Side-chain changes in a minibinder against a bacterial hemerythrin domain

A phenylalanine near the end of a helix is the landmark of this site on a hemerythrin domain-containing protein from an Acidimicrobiales bacterium, and both helices of a 65-residue minibinder rest against its ring. The structures here are models, so every effect on binding drawn from them is a prediction.

Target sequence: MAELTAEHEEILTRAWALVEATRAGREPSTEEVDALLARLDVHVAKEEYGLYPELRELEGLGEAENATLEEEHRVIRDAIVAGGFDHHDYYALAAHIEVEELELFSTAMFLFDDREWADLDTVHHSANEAAPVPVVDFSEIQANPRPAPTGDW

Starting binder: MSEKRKKRKRHFPVLRPYLRRIVYLVRKIRELQGEGGDPAVIASLEAALEATQQKVADLFAFVNA

Predicted structure:
Amino acid sequence: MAELTAEHEEILTRAWALVEATRAGREPSTEEVDALLARLDVHVAKEEYGLYPELRELEGLGEAENATLEEEHRVIRDAIVAGGFDHHDYYALAAHIEVEELELFSTAMFLFDDREWADLDTVHHSANEAAPVPVVDFSEIQANPRPAPTGDW
Amino acid sequence: MSEKRKKRKRHFPVLRPYLRRIVYLVRKIRELQGEGGDPAVIASLEAALEATQQKVADLFAFVNA
């Protein structure tokens, strides 16, 4: 869970920078957008091929809920690509992450044995290999309060 | 299936509604804070959130005992 939580913090931080650019009337650089999409795509693969299927197998995640979470991934990604990423888009992203961290991660910690954790490790390594992202040392992500406020605009 | 896994699976239906209640309470508190809601109502919801979190912690401790 630590890897996914650290990725959530990075995604929220990068997404908030896009909101700030929109508020300032500035278009984010191609580099900013590509960096966020690269991190998001690897992260989404870990959830959709690892966490969500493992939870589904143990009946920790319902089929309709799984489908909603995956649709939210597509909607969030499309909003980043479309430009003009605003605080409504940010709230949707933050709310999506909130369900994962408050409900799904706790469910995994309750239900998973060593086998499911090993399966996740395998998926996480494969996703990192298949879609290389600039090196991010998750141990260097500070133990600071969460980036960018949720619910306040 | 091990005895621990059976215990966890049996008690997950008790855990799930508590987790969903935590999500609801977190969001409701944030909504009311953003609208300048009644501090007494907010304090009541915060107490309910803390109690629900304690129920979750107790259940984790129980299944891992």

That phenylalanine is the target's Phe110. The binder's first helix runs from it past a series of glutamates, including Glu65, Glu103 and Glu98. Each mutant is made from, and compared with, the best design so far, called the reference. Mutated residues always belong to the binder, and their contact partners to the target.

The first mutant combines Val23Thr, Phe60Leu and Val63Ala. In the first helix, Val23 touches Leu102; in the second, Phe60 lies against Met109 and Phe110, and Val63 against Phe110. Computed binding goes down sharply. Thr23 hydrogen-bonds to Glu103, and the smaller Leu60 and Ala63 still reach Phe110, but Leu60 misses Met109 and the binder's Leu59 loses Phe110. Thinner hydrophobic cover around the ring is a plausible cause.

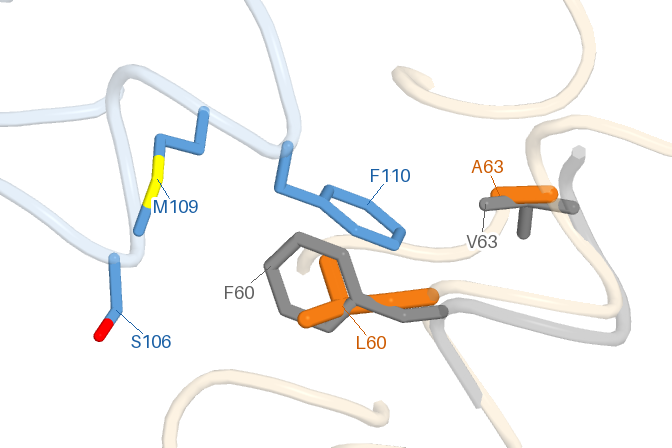
Phe60Leu and Val63Ala near Ser106, Met109 and Phe110, with old side chains gray, new ones orange and target residues blue. Here and below, any dashes link polar atoms that lie close in one sampled model; the text goes by what most predictions agree on, which may be fewer bonds.

Phe12Met, Arg20Thr and Arg30Ile all lie in the first helix. Phe12 contacts Gly60, Thr107, Phe110 and Leu111, while Arg20 forms salt bridges with Glu65 and Glu103, and Arg30 with Glu98. Computed binding goes down a long way. Met12 keeps most of the packing, but the short, uncharged Thr20 and Ile30 only graze the target, so the lost salt bridges are the likelier explanation.

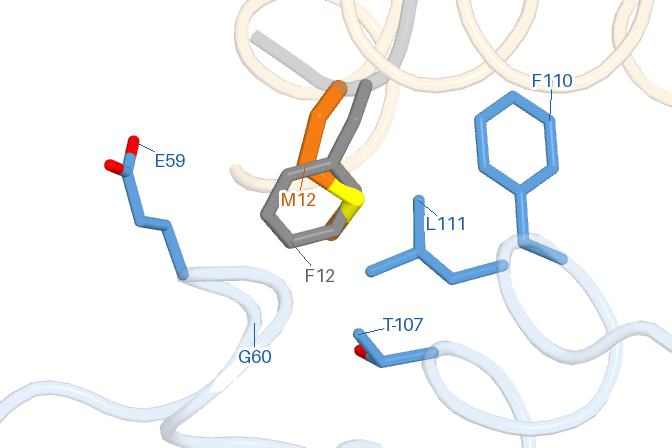
Phe12Met with the target's Gly60, Thr107, Phe110 and Leu111.

Another mutant pairs Phe12Leu with Arg8Lys and Arg20Lys. Arg8 lies on Phe110 and bridges to Asp113, a turn from Phe12, and Arg20 sits between its glutamates. Computed binding is essentially unchanged, and the reference stays. Both lysines preserve the salt bridges. Leu12 touches only Leu111, but Lys8 adds contact with Leu111 and a hydrogen bond to the Phe110 backbone, which may compensate.

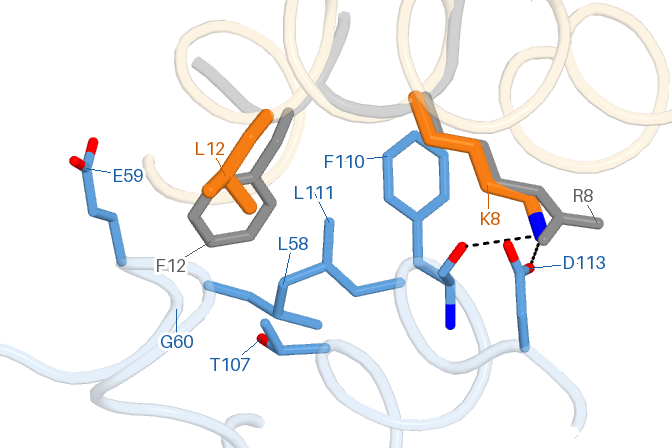
Phe12Leu and Arg8Lys near the target's Phe110, Leu111 and Asp113.

Leu19Thr, Arg20Lys and Arg30Phe alter the leucine resting on Glu103 and Ser106, along with the arginines paired with Glu65, Glu103 and Glu98. Computed binding goes down, and the binder shifts. Phe30 settles against Tyr91, Ala94, Ala95, Glu98 and Pro147, but it cannot form a salt bridge, Thr19 loses Ser106, and the binder's Arg8 lets go of Asp113. These losses may outweigh the new packing.

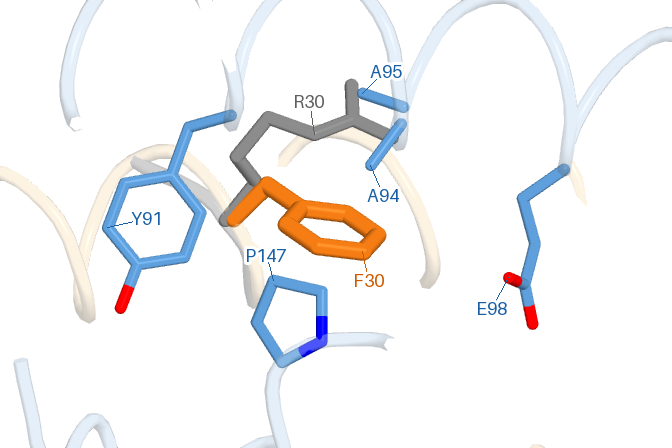
Arg30Phe near the target's Tyr91, Ala94, Ala95, Glu98 and Pro147, with the old binder laid onto the new pose.

Arg16Phe, Leu19Phe and Val23Ile follow one face of the first helix. Arg16 engages Glu65 and the Glu59 backbone, Leu19 touches Glu103 and Ser106, and Val23 touches Leu102. The result is that computed binding goes down steeply. The binder docks differently, with both phenylalanines against Tyr49 and Ile23 against Val123. Added bulk and lost charge may suit the original, acidic surface poorly.

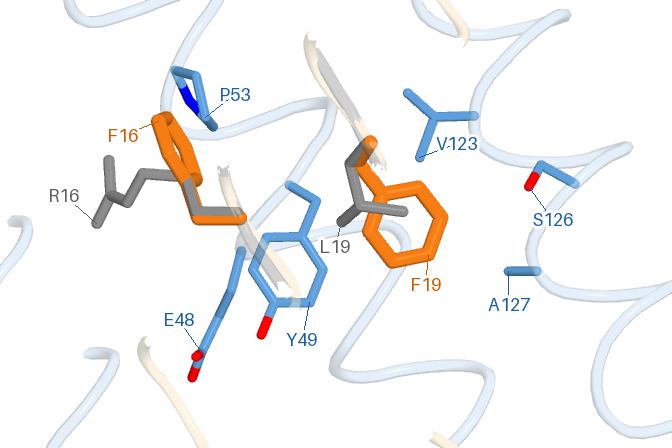
Leu19Phe and Arg16Phe near the target's Tyr49, Val123, Ser126 and Ala127, with the old binder laid onto the new pose.

Arg20Glu, made alone, reverses the charge of the residue bridging Glu65 and Glu103. Computed binding goes down. Glu20 places a carboxylate close to both target carboxylates, so attraction presumably gives way to repulsion.

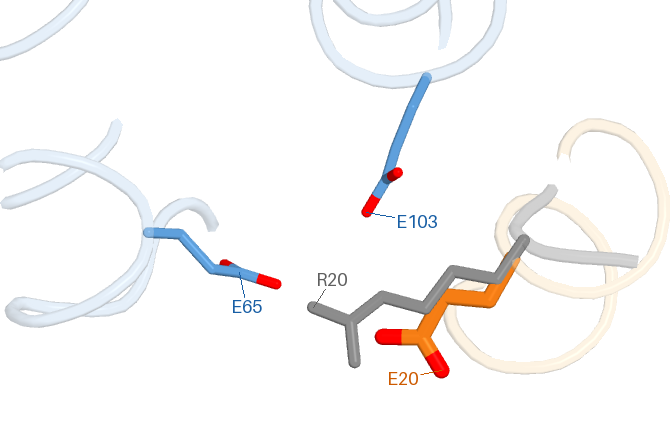
Arg20Glu with the target's Glu65 and Glu103.

Leu19Asn, Arg27Met and Arg30Met replace the leucine on Glu103 and Ser106 and the arginines bridging to Glu98, of which Arg27 also hydrogen-bonds to the Ala95 backbone. Here computed binding goes down heavily, and the binder cannot be placed with confidence. Methionine offers length without charge, and asparagine is a poor hydrophobic partner; either could contribute.

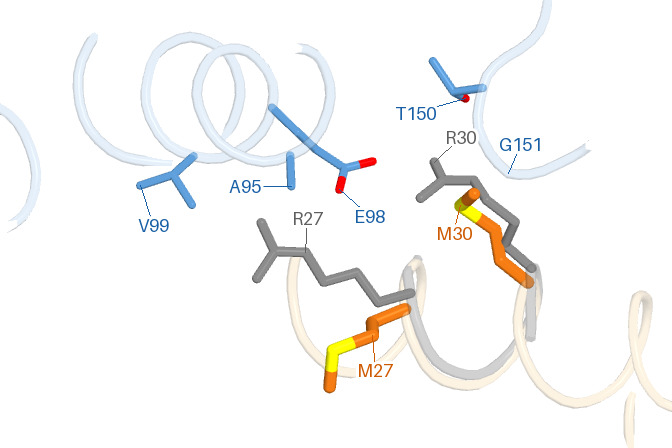
Arg30Met and Arg27Met near the target's Ala95, Glu98 and Val99, with the mutant laid onto the earlier pose.

Arg8His, Leu15Ala and Leu59His change residues from both helices that touch Phe110, with Arg8 also bridging to Asp113. Computed binding goes down by a wide margin, leaving no reliable pose. Shorter or more polar side chains probably enclose the ring less well, though their separate effects are unknown.

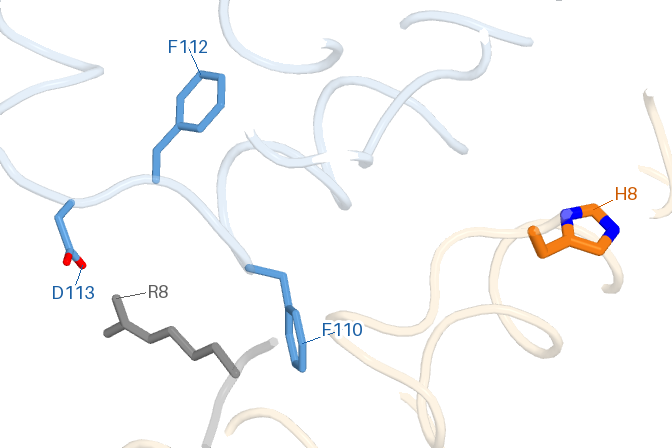
Arg8His near the target's Phe110, Phe112 and Asp113, with the mutant laid onto the earlier pose.

Arg30Tyr, late in the first helix, replaces an arginine whose partner is Glu98. Computed binding goes up, and this mutant becomes the reference. Tyr30 lies against Tyr91, Ala94, Ala95, Glu98 and Arg146 and hydrogen-bonds to Glu98. It seems to suit this patch by covering nonpolar surface while still giving the glutamate a polar partner, something the earlier phenylalanine could not do. That mutant carried other mutations, however, so the hydroxyl's role remains an inference.

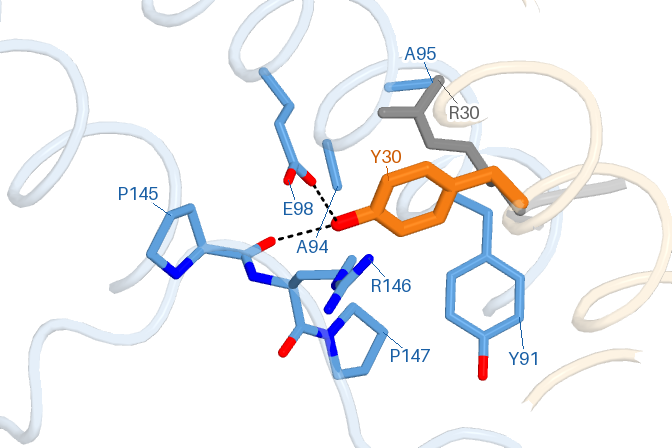
Arg30Tyr near the target's Tyr91, Ala94, Ala95, Glu98 and Arg146, with the old binder laid onto the new pose.

Met1Gln changes the binder's N-terminal residue, which only brushes Asp113. Computed binding goes down. Gln1 has no lasting partner, and far away the binder's Tyr30 loses its hydrogen bond to Glu98. The local contacts do not explain this result.

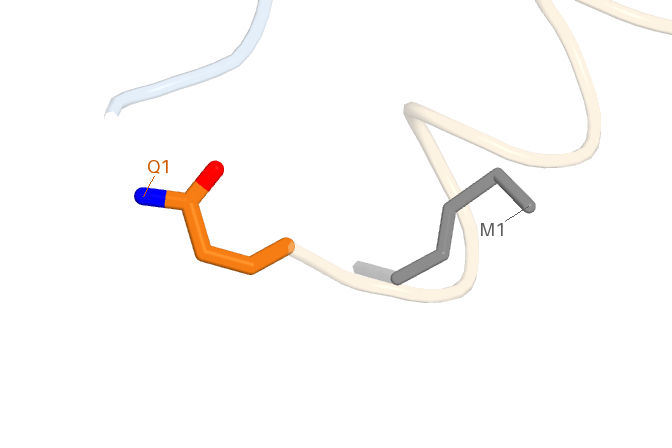
Met1Gln, with the old binder laid onto the new pose and no target residue near enough to draw.

Arg27Trp replaces an arginine that, in the current reference, bridges to Glu72 and lies against Val99. With this mutation alone, computed binding goes down drastically and the pose becomes uncertain. The position probably needs a slender, positive side chain, and tryptophan is both broad and neutral.

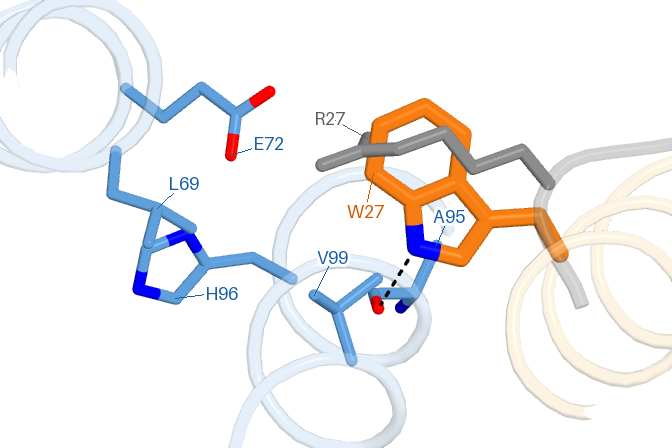
Arg27Trp near the target's Leu69, Glu72, Ala95 and Val99.

Val26Ile, Tyr30Glu and Val63Pro span the interface: Val26 touches Glu98 and Val99, Tyr30 covers the patch between Tyr91 and Glu98, and Val63 touches Phe110. Computed binding goes down severely, with no dependable placement. Glu30 would bring negative charge toward Glu98, and proline could disturb the end of the second helix.

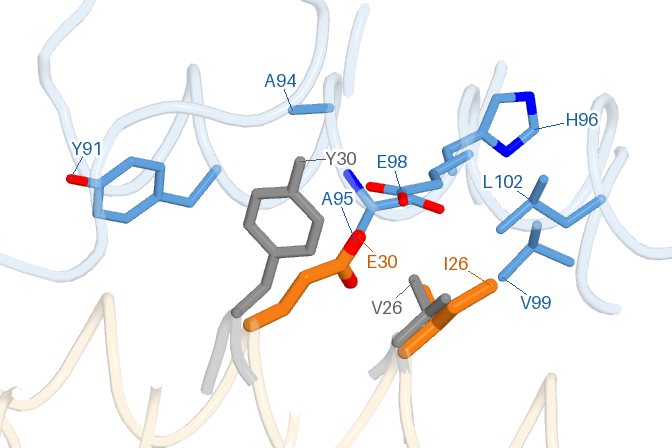
Tyr30Glu and Val26Ile near the target's Tyr91, Glu98 and Val99, with the mutant laid onto the earlier pose.

His11Asn, Leu19Thr and Tyr30Val shrink first-helix residues that lie against Phe110, Glu103 and the Tyr91 patch, respectively. Computed binding goes down greatly, and the binder's position is unresolved. Valine can supply neither the ring nor the hydroxyl of tyrosine, although the other mutations may share responsibility.

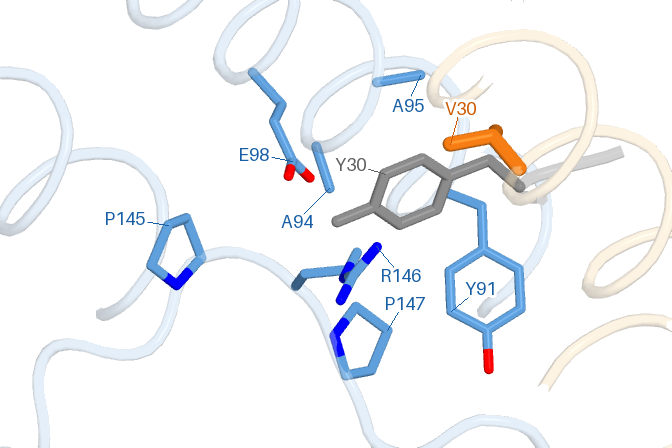
Tyr30Val near the target's Tyr91, Ala94, Ala95 and Glu98, with the mutant laid onto the earlier pose.

Leu49His alters a second-helix residue that just skims Glu98, Leu102 and Arg146. Computed binding holds about level, and the mutation is not kept. His49 makes no persistent contact, and gains and losses along the first helix appear to cancel. The leucine seems to contribute little to the interface.

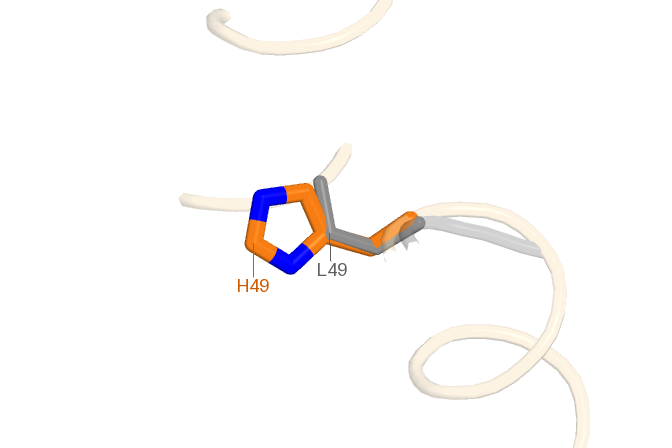
Leu49His, with the old binder laid onto the new pose and no target residue near enough to draw.

Phe60Arg replaces the second-helix ring that now lies across Ser106, Met109 and Phe110. Computed binding goes down dramatically, and no trustworthy pose remains. Although the target has many acidic residues, this patch is uncharged, and an arginine would probably be buried there without a partner.

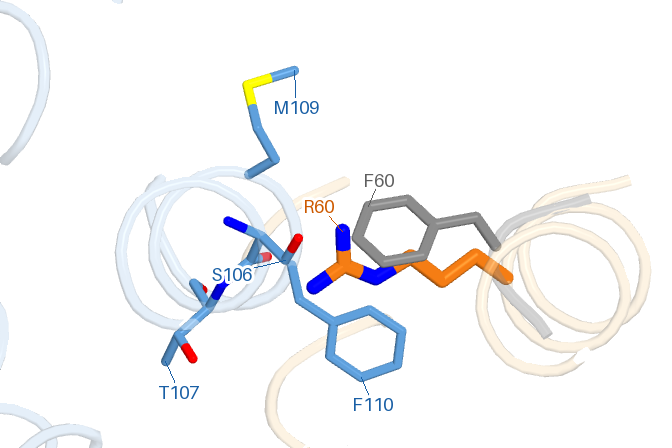
Phe60Arg near the target's Ser106, Met109 and Phe110, with the mutant laid onto the earlier pose.

Gln33Ile and Gly34Ala, at the end of the first helix, come together with Ala65Ser at the C-terminus. Gln33 touches Tyr91 and Pro149, Gly34 grazes His87, His88 and Tyr91, and Ala65 has no regular partner. Computed binding goes up, and all three mutations enter the reference. Ile33 and Ala34 both rest on Tyr91, and the Ala34 backbone hydrogen-bonds to His87, while Ser65 stays free. Nonpolar contact with the ring and alanine's preference for helices are plausible reasons, though neither is isolated.

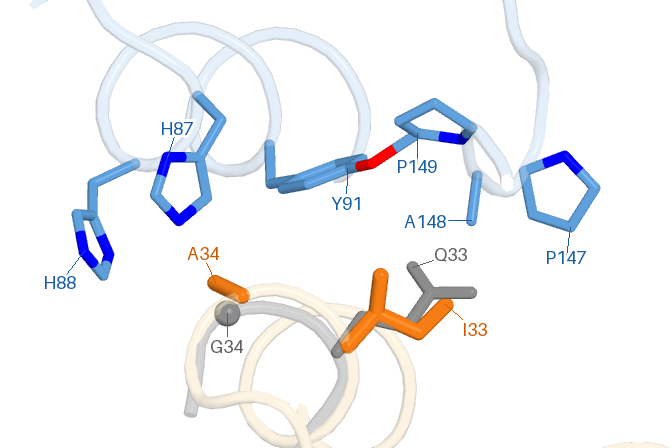
Gln33Ile and Gly34Ala near the target's His87, His88, Tyr91 and Pro149.

Tyr30Arg restores the starting residue in place of the tyrosine, which touches Tyr91, Ala94, Ala95 and Pro147 and hydrogen-bonds to Glu98. Computed binding goes down. Arg30 regains its salt bridge to Glu98 but gives up the packing, supporting the view that charge alone serves this position less well than tyrosine.

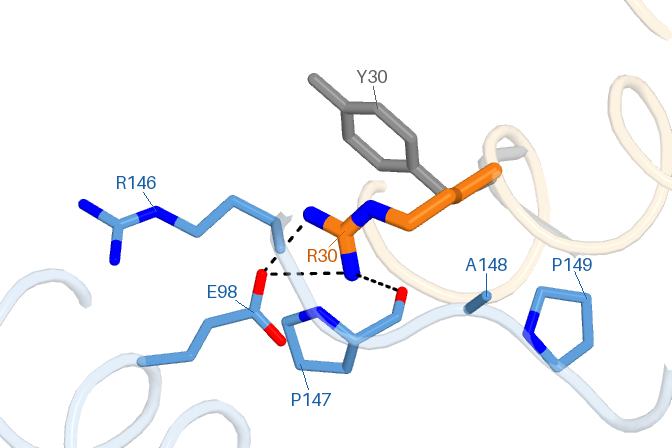
Tyr30Arg near the target's Glu98, Arg146 and Pro147, with the old binder laid onto the new pose.

Arg5Leu, Arg20Lys and Leu49Lys involve both helices. Arg5 touches Asp113, bridges to Glu116 and hydrogen-bonds to the Leu111 backbone; Arg20 pairs with Glu65 and Glu103; Leu49 has no stable contact. Computed binding goes up, making this mutant the reference. Leu5 retains only the contact with Asp113, Lys20 keeps its salt bridges, and Lys49 forms a new one with Glu98. Lys49 may restore the charge pairing once supplied by the binder's Arg30, but its effect cannot be separated from the others.

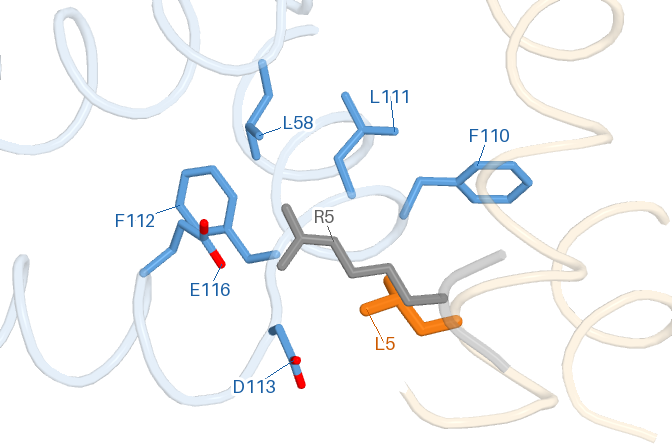
Arg5Leu near the target's Leu111, Asp113 and Glu116.

This last reference is the best design overall, with a confidently modeled interface and computed binding far above that of the start. It carries Arg5Leu, Arg20Lys, Arg30Tyr, Gln33Ile, Gly34Ala, Leu49Lys and Ala65Ser.

Final binder: MSEKLKKRKRHFPVLRPYLKRIVYLVRKIYELIAEGGDPAVIASLEAAKEATQQKVADLFAFVNS

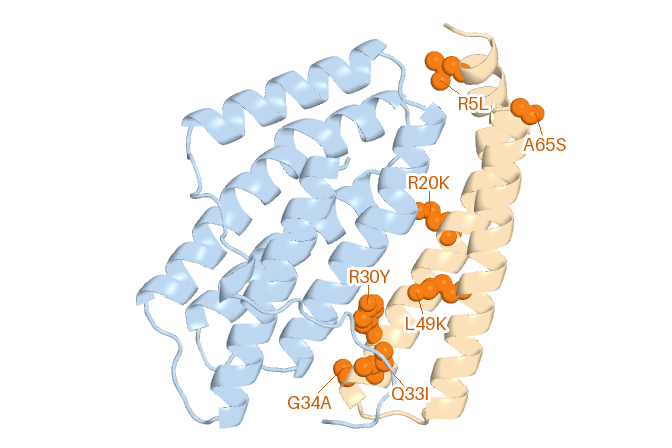
The final complex, with the target pale blue, the binder pale orange and side chains that differ from the start as orange spheres.

The predictions favor a binder with nonpolar packing at both ends of the site and positive charge between them. Around the target's Phe110, they favor hydrophobic residues at binder positions 12, 15, 59, 60 and 63, with the clearest evidence for Phe60. At the target's Tyr91, they favor tyrosine at binder position 30, supported by isoleucine at 33 and alanine at 34. In between, the preferred binder keeps Leu19 and offers lysine or arginine at 20 to Glu65 and Glu103, arginine at 27 to Glu72 and, more tentatively, lysine at 49 to Glu98. They disfavor an acid facing those glutamates, tryptophan at 27, arginine at 60, and combined mutations that strip away salt bridges or thin the cover over Phe110.